# Mutating a minibinder against AaRS-interacting multifunctional protein 3

Target sequence: MCDVATVQKIANCLGVNPGKVQLNEEQVVTRTSGQKKSVAGFASILESLASESKSETAQNSRASREVEAQVYQWIEFSVLYVAPGSKDKYVSKQLLADFNKLFASKSYLVGHFITLADLAVYYAIYDLVKSLSPVDKEVYLNLSRWFDHLQNRADVHQGEPLLNFTTIYLHGWATGTHI

Starting binder: GRRRRRYPKLTKKQAERRVKNFREFLESLLGKDKNESLDDFLDAFRRALRLLRKYGGNPMEIFSFLTQPLLSFLS

Co-folded model of the target and the binder:
């Protein structure tokens, strides 16, 4: 998913009008809203959307200075590495393994609640996760669980068909193991 | 075949733009004058971006390594 579409999806998650979102001559995403000065840069745009939002996700993303800084760092990571890495055959395998390891001990990227960090990474990795076979979804169990958890939110899937993760749960039950 | 880093390499100008944006964000977050400890953190961030640009390091590990210094700076 490209940066313009991702900004629009995240604005919808936050219940905020995205305004006019487009790429400038340097291929940097920009947002213009009414008569306000345009904002350039994916992270800066997401911060501006969160500041206009009353959603729980926006509030979580701004809960403290430490949370805001970690969220910013993850948003930059999503646009610099997750999105382009998801399109590369070899880098994508490393991303899947790294996120699977990370989510072994975390339910969300920052703190204990959904934030902009989760949304940014979710949309950045969406096509990659969509391309996974049922066997691969089992291999990357922790990542799959995190992704499925997010996609079941109406504000996240936004009417798109859900990706199928049922096999990761059935295998655990069928083998009598709880993993 | 080539087994080097597949991530888009940041030019020096692009890396400095990222550092500038992160500085501006952190300055806005603190709501006060910037200080020398912010410069030290941003130098670490700049070094991390340089490592990714020059060699195919693991981006997840490099950015995770920056998280603790960032939190210490803000505390």
């Amino acid at each position: 998913m490209c940066d313009v579409a991702t900004v629009q999806k995240i604005a919808n998650c936050l219940g905020v009008n995205p305004g006019k979102v487009q790429l400038n001559e340097e291929q940097v995403v920009t947002r213009t809203s009414g008569q306000k000065k345009s904002v350039a840069g994916f992270a800066s745009i997401l911060e501006s959307l969160a500041s206009e939002s009353k959603s729980e996700t926006a509030q979580n993303s701004r809960a403290s200075r430490e949370v805001e800084a970690q969220v910013y760092q993850w948003i930059e990571f999503s646009v610099l590495y997750v999105a382009p890495g998801s399109k590369d055959k070899y880098v994508s395998k490393q991303l899947l393994a790294d996120f699977n390891k990370l989510f072994a001990s975390k339910s969300y990227l920052v703190g204990h609640f959904i934030t902009l960090a989760d949304l940014a990474v979710y949309y950045a990795i969406y096509d990659l996760v969509k391309s996974l076979s049922p066997v691969d979804k089992e291999v990357y169990l922790n990542l799959s669980r995190w992704f499925d958890h997010l996609q079941n939110r109406a504000d996240v899937h936004q009417g798109e068909p859900l990706l199928n993760f049922t096999t990761i749960y059935l295998h655990g039950w069928a083998t009598g193991t709880h993993i | 075949g080539r087994r080097r880093r597949r991530y888009p390499k940041l030019t020096k100008k692009q890396a400095e733009r990222r550092v500038k944006n992160f500085r501006e964000f952190l300055e806005s977050l603190l709501g006060k004058d910037k200080n020398e400890s912010l410069d030290d953190f941003l130098d670490a961030f700049r070094r991390a971006l340089r490592l990714l640009r020059k060699y195919g390091g693991n981006p997840m590990e490099i950015f995770s390594f920056l998280t603790q210094p960032l939190l210490s700076f803000l505390s």

The target is AaRS-interacting multifunctional protein 3 from Brachycera, possibly a single domain of it. The 75-residue minibinder starts on a largely helical site. Its first helix lies along the target's Arg65, Glu68, Tyr72, Glu76 and Leu80. Its third helix meets the target's Trp74, Phe77 and Tyr81, and its N-terminal loop reaches target Val91.

All structures and binding outcomes here come from computation, and none from measurement. Each step mutates the parent sequence, meaning the best binder so far.

## 1. L29E

Leu29, in the binder's first helix, rests against target Arg65 and Glu68. What happens when it becomes glutamate?

The variant ranks far lower, and the parent sequence stays. The prediction cannot place it reliably on the target. Glutamate might pair with Arg65, but it also brings a negative charge close to Glu68, and it probably covers the carbon stems of both side chains less well than leucine.

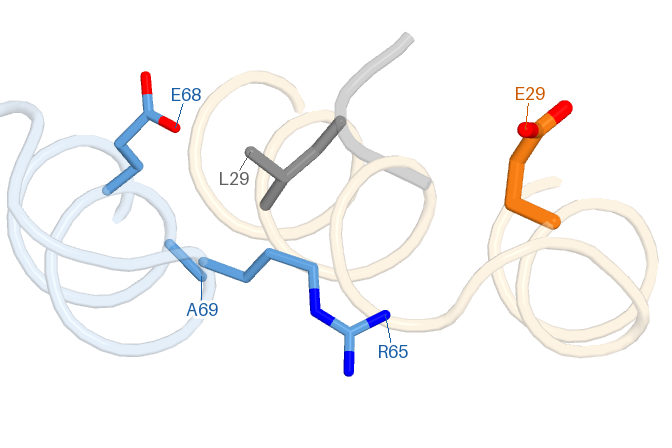
L29E laid onto the earlier pose, with the old side chain gray, the new one orange, and target Arg65, Glu68 and Ala69 blue. The close-ups each come from a single predicted structure, whose polar contacts are dashed; the text follows the consensus of the predictions, so the two can differ.

## 2. F25L/M60Y/T67Q

Binder Phe25 touches target Glu47, Glu68, Ala69 and Tyr72. Binder Met60 sits against target Trp74, Phe77, Asp98 and Phe99, while binder Thr67 grazes target Gln70 and Gln73. How does changing all three fare?

The combination is predicted to destabilize the complex greatly and is dropped. No dependable binding geometry emerges. Leucine may cover too little surface, or the tyrosine hydroxyl may be hard to bury, but the three effects cannot be separated.

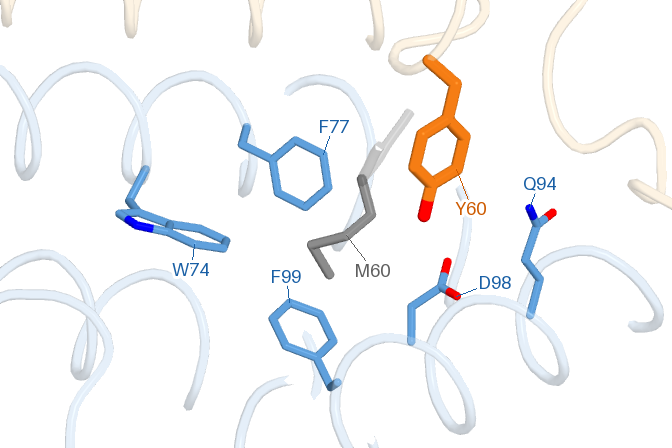
M60Y laid onto the earlier pose, among target Trp74, Phe77, Asp98 and Phe99.

## 3. Y7Q

In the binder's N-terminal loop, Tyr7 leans on target Tyr81 and Val91. What does glutamine do here?

It comes out behind in the prediction, so tyrosine stays. The variant's placement is uncertain. Glutamine can still form hydrogen bonds, but it lacks the broad ring that likely suits these aromatic and aliphatic neighbours.

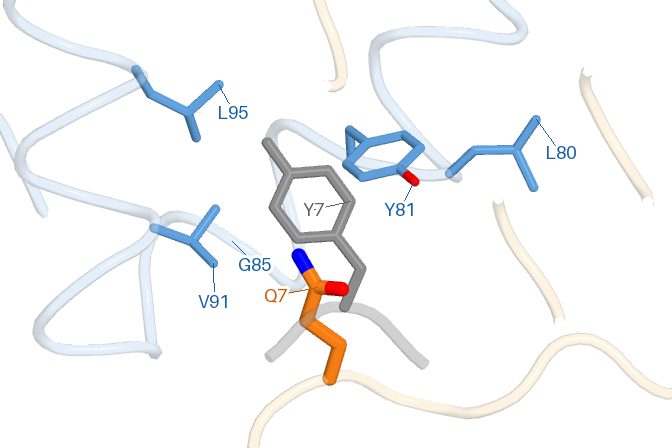
Y7Q beside target Tyr81, Val91 and Leu95.

## 4. F25V/L29I/P59A

Binder Phe25 and Leu29 cover the target around Arg65, Glu68 and Tyr72, and binder Pro59 meets target Phe77 and Tyr81. What follows when each becomes another nonpolar residue?

The modelled interaction gets much weaker, and the mutations are discarded. There is no trustworthy structure to inspect. Valine and alanine offer less surface, and valine and isoleucine branch near the backbone, which helices tend to disfavor. Whichever mutation matters most, nonpolar character alone seems insufficient.

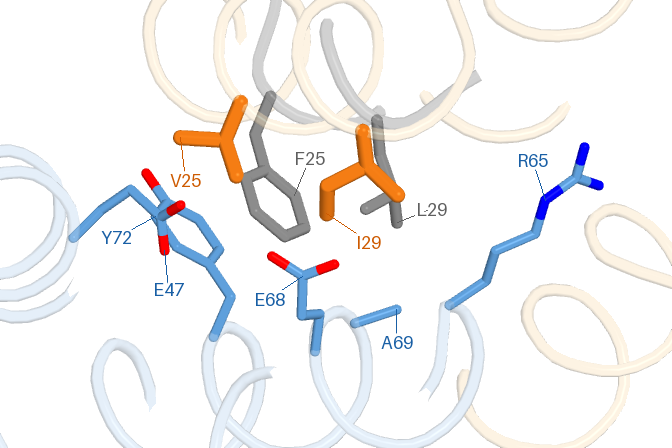
F25V/L29I with target Glu47, Arg65, Glu68, Ala69 and Tyr72.

## 5. K54D

Lys54, in the binder's second helix, has no persistent contact with the target. What is the effect of reversing its charge?

The variant ranks higher and becomes the parent sequence. Asp54 makes no lasting contact either, so the contacts do not explain the gain. One possibility is that an acid eases repulsion within a binder rich in arginine and lysine.

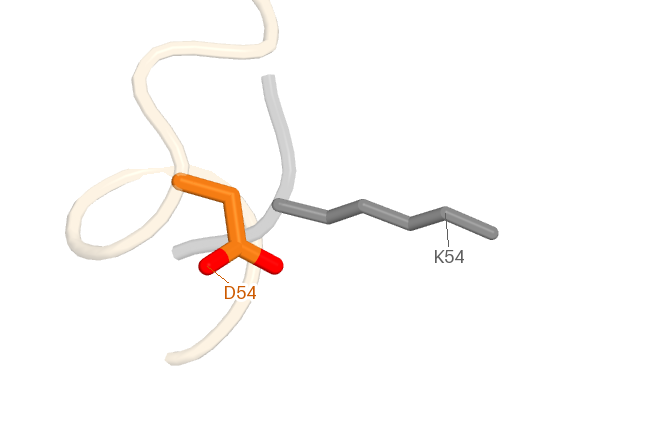
K54D, with no target residue near enough to draw.

## 6. L52A

Leu52, in the binder's second helix, touches target Tyr81 in the starting design but has no regular partner in the current parent sequence. How does alanine compare?

Alanine is inferior by the score, and leucine is retained. Ala52 only brushes target Tyr81. The larger side chain may support the binder's own fold at the interface edge, though the contacts leave this open.

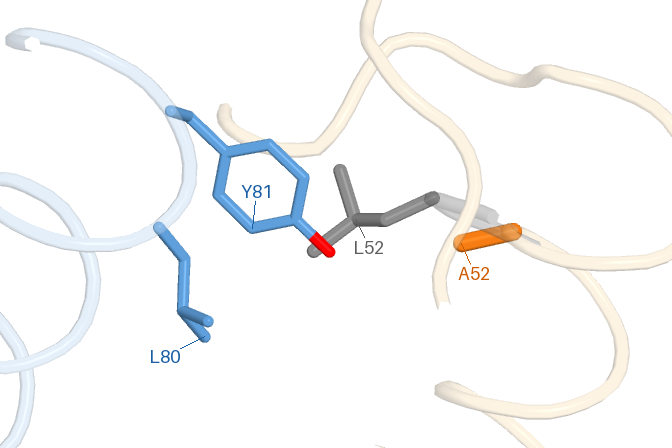
L52A near target Leu80 and Tyr81.

## 7. K12D/M60F/L70I

Binder Lys12, in the first helix, has no steady partner. Binder Met60 contacts target Trp74, Phe77, Asp98 and Phe99, and binder Leu70 lies on target Ala69 and Gln73. Where does this triple mutant rank?

It ranks far lower and is set aside. Phe60 keeps methionine's partners, Asp12 remains free, and Ile70 only skims those of leucine. Binder Thr67 gains a hydrogen bond to target Gln73 as binder Phe22 loses touch with it. Looser packing at position 70 could contribute, but this step isolates no single cause.

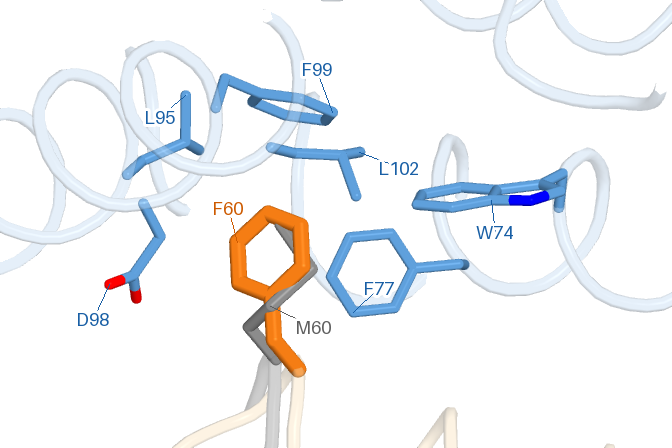
M60F among target Trp74, Phe77, Leu95, Asp98 and Phe99.

## 8. P59M

Pro59 opens the binder's third helix against target Phe77 and Tyr81. What comes of a methionine there?

The mutation is predicted to destabilize the complex substantially, so proline remains. Met59 reaches Tyr81 but no longer Phe77. Proline's compact ring probably both fits the aromatic pair and steadies the start of the helix, which a flexible chain would do less well.

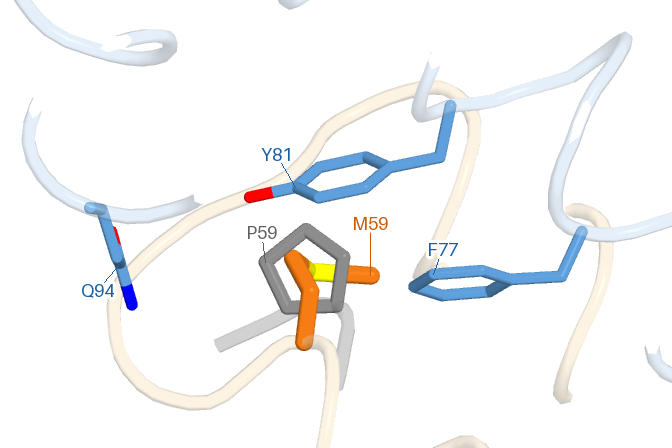
P59M with target Phe77, Tyr81 and Gln94.

## 9. M60F

Binder Met60 still lies against target Trp74, Phe77, Asp98 and Phe99. What does phenylalanine do as the only mutation?

The modelled interaction gets much stronger, and M60F joins K54D in the parent sequence. Phe60 contacts target Phe77, Leu95, Asp98 and Phe99. Binder Tyr7 gains hydrogen bonds to the backbone of target Gln94 and Leu95, although binder Pro8 and Leu70 lose contact with target Pro84 and Gln73, respectively.

A rigid ring likely fills this mostly hydrophobic pocket better than methionine. The loss in step 7 therefore points to K12D, L70I or their interplay with Phe60. Tyrosine in step 2 also had companions, so its own effect is unknown.

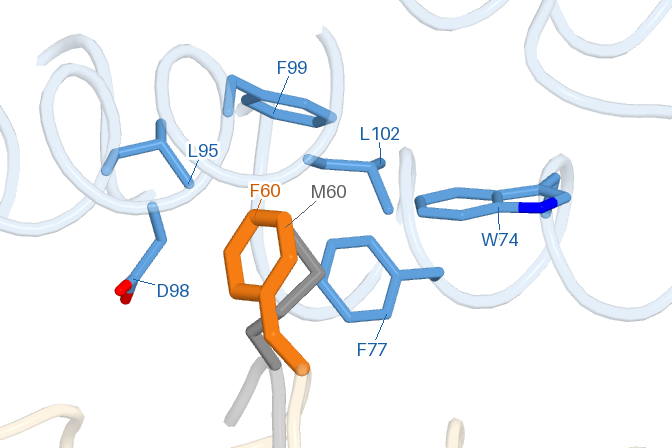
M60F with target Trp74, Phe77, Leu95, Phe99 and Leu102.

## 10. R3P/N21R/D54G

Asn21, in the binder's first helix, lightly touches target Tyr72 and Glu76, while binder Arg3 and Asp54 have no consistent partners. How do these three mutations fare together?

They come out far behind in the prediction and are not kept. Arg21 hydrogen-bonds to the backbone of target Ala40 and touches Gly41, while binder Tyr7 loses its bonds to target Gln94 and Leu95. That loss may matter, as may giving up the aspartate favored in step 5 for glycine, a poor helix former.

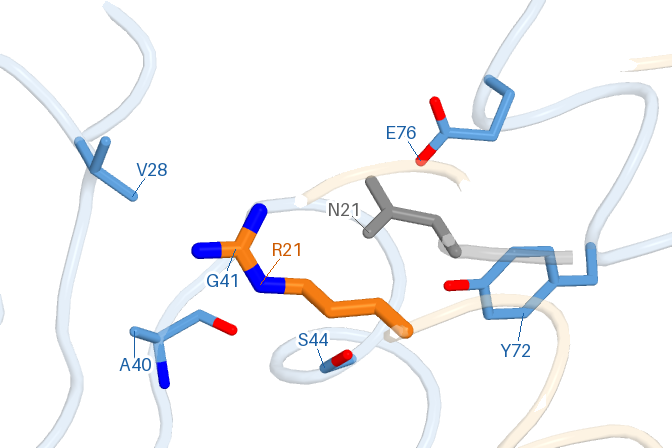
N21R with target Ala40, Gly41, Tyr72 and Glu76.

## 11. R6I

Arg6, in the binder's N-terminal loop, makes glancing contact with target Val91. What happens with isoleucine?

The variant is far inferior by the score, leaving the parent sequence unchanged. Ile6 settles on target Tyr81, Pro84, Gly85 and Val91, and the binder shifts. Its Arg3 forms a salt bridge with target Asp98, but its Tyr7 loses target Tyr81, Val91 and the bond to Gln94. Isoleucine appears to compete with tyrosine for the same patch, so added contacts can cost more than they bring.

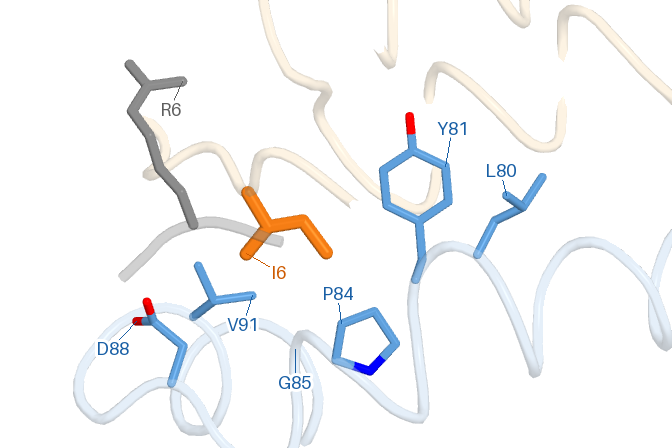
R6I, with the old binder laid onto the new pose, near target Tyr81, Pro84, Gly85 and Val91.

## 12. R18Y/V19L/E61I

Arg18, in the binder's first helix, forms a salt bridge with target Glu76 and lies along Leu80. Binder Val19 and Glu61 do not regularly meet the target. What results from replacing all three?

The variant ranks about level with the parent sequence, which stays. Tyr18 touches the same target residues without the salt bridge, binder Gln14 gains contact with target Leu80, and Leu19 and Ile61 remain unengaged. The bridge seems dispensable here, unless other changes offset its loss.

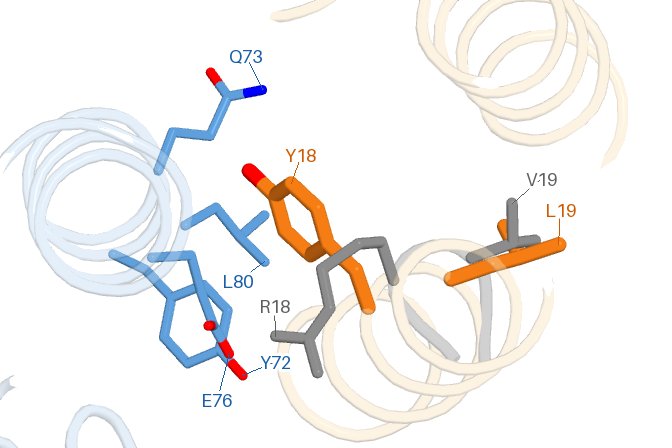
R18Y/V19L beside target Tyr72, Gln73, Glu76 and Leu80.

## 13. R5M/L10V/L29K

Binder Arg5 touches target Tyr90 and the similarly charged Lys93, and binder Leu10 meets target Leu80. Binder Leu29 rests on target Arg65 and Glu68, with a backbone hydrogen bond to Arg65. How does this set compare?

It ranks much lower and is abandoned, with no convincing arrangement of the complex. Any relief of repulsion at position 5 is apparently outweighed. Valine may fall short of Leu80, and lysine puts positive charge beside Arg65. A preference for uncharged residues at position 29 would fit step 1, but is not isolated here.

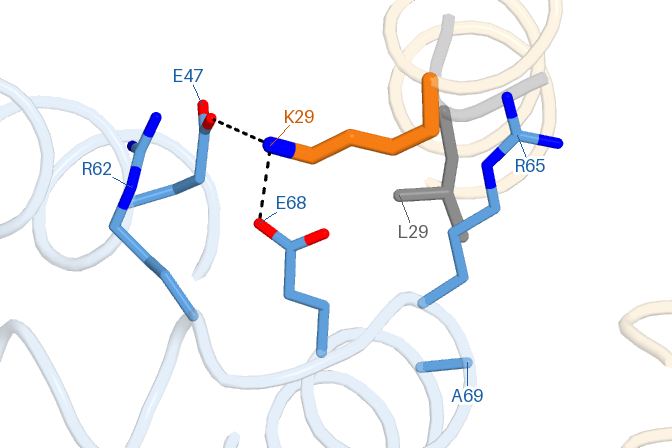
L29K near target Glu47, Arg62, Arg65 and Glu68.

## 14. R18Y/N21R/R53N

Binder Arg18 pairs with target Glu76 and touches Leu80, binder Asn21 grazes target Tyr72 and Glu76, and binder Arg53 has no lasting contact. What does this combination do?

It is predicted to stabilize the complex, and all three mutations enter the parent sequence. Tyr18 lies against target Glu76 and Leu80 and hydrogen-bonds to Gln73. Arg21 takes over the salt bridge to Glu76 and adds a backbone hydrogen bond with Tyr72, while Asn53 just reaches target Tyr81. Binder Phe63 gains contact with target Gln73 and Tyr81, as binder Tyr7 leaves the latter.

Removing Arg18 plausibly frees Glu76 for Arg21, which points elsewhere in step 10. Still, no single mutation can take the credit.

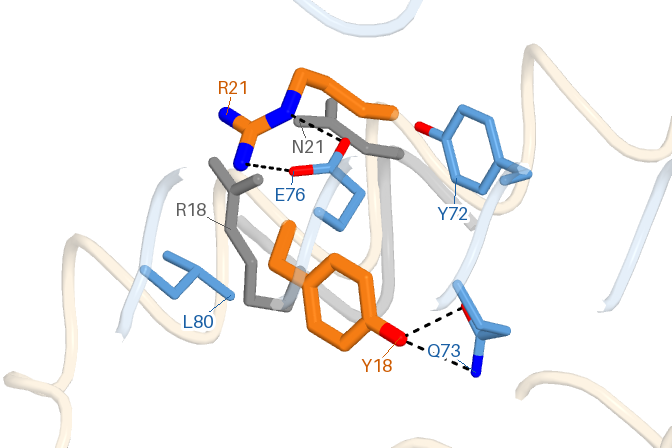
R18Y/N21R with target Tyr72, Gln73, Glu76 and Leu80.

## 15. F63A

Phe63, in the binder's third helix, spans target Gln73, Phe77 and Tyr81. What is the effect of alanine?

The modelled interaction gets weaker, so phenylalanine stays. Ala63 touches only target Trp74, and binder Tyr7 and Leu70 lose contact with target Asp98 and Gln73, respectively. A methyl group probably leaves much of the aromatic surface uncovered.

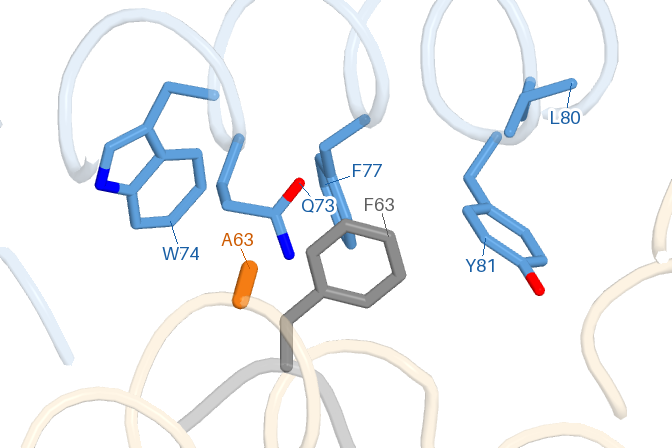
F63A among target Gln73, Trp74, Phe77 and Tyr81.

## 16. R2P

Arg2, near the binder's N terminus, holds no steady contact with the target. How does proline fare?

The two come out about even in the prediction, and the parent sequence is kept. Pro2 likewise finds no partner, suggesting that this position contributes little to the interface.

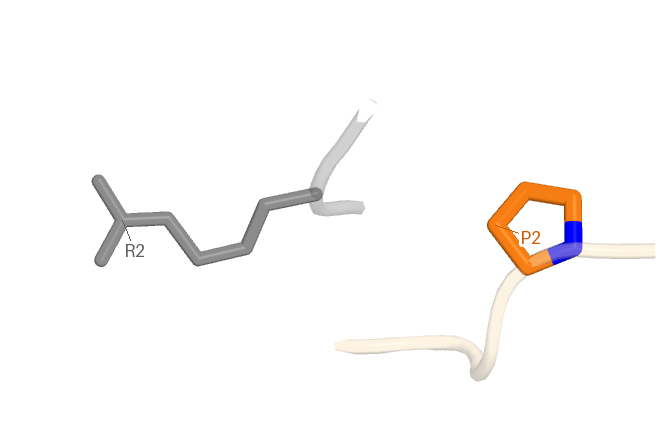
R2P, with the old binder laid onto the new pose and no target residue close enough to draw.

## 17. F63V

Binder Phe63 covers target Gln73, Phe77 and Tyr81. What happens with valine in its place?

Valine ranks lower and is not adopted. It touches target Gln73, Trp74 and Phe77, while binder Ile62 picks up target Tyr81. Binder Tyr7 and Leu70 lose the same contacts as with alanine. Both results suggest that this position benefits from the reach of a large ring.

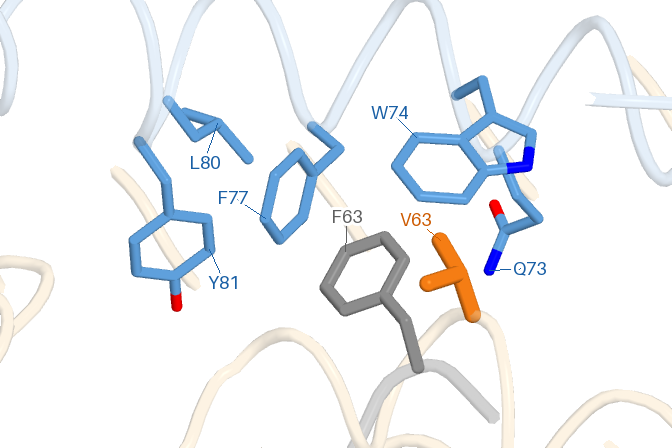
F63V among target Gln73, Trp74, Phe77 and Tyr81.

## The resulting design and the target's preferences

The best design comes from step 14. It carries R18Y/N21R/R53N/K54D/M60F and ranks far higher than the start, with a confidently predicted interface.

Final sequence: GRRRRRYPKLTKKQAERYVKRFREFLESLLGKDKNESLDDFLDAFRRALRLLNDYGGNPFEIFSFLTQPLLSFLS

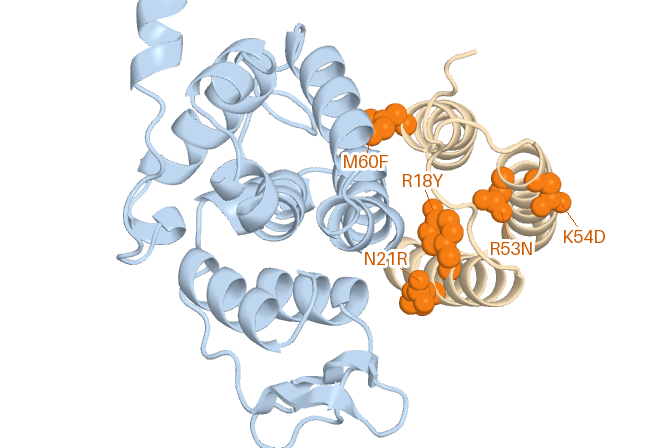
The whole final complex, with the target pale blue, the binder pale orange, and side chains that differ from the start as orange spheres.

The predictions favor rings against the target's aromatic patch. Binder Phe60 occupies the pocket of target Trp74, Phe77, Leu95 and Phe99, while binder Pro59 and Phe63 cover target Phe77 and Tyr81. Binder Tyr7 adds packing and hydrogen bonds around target Gln94, Leu95 and Asp98. Single mutations support each of these choices.

Along the first helix, the predictions favor leucine at position 29, against target Arg65 and Glu68. Evidence from combined mutations also points to binder Phe25 on target Tyr72, binder Tyr18 and Arg21 around target Gln73 and Glu76, and, in the third helix, binder Leu70 on target Ala69. In the binder's second helix, Leu52 and Asp54 are preferred for reasons the contacts do not reveal.

The changes to avoid, by these predictions, are charge at position 29, small side chains at 63, methionine at 59, loss of the ring at 7, and a hydrophobic neighbour at 6 that can displace that ring.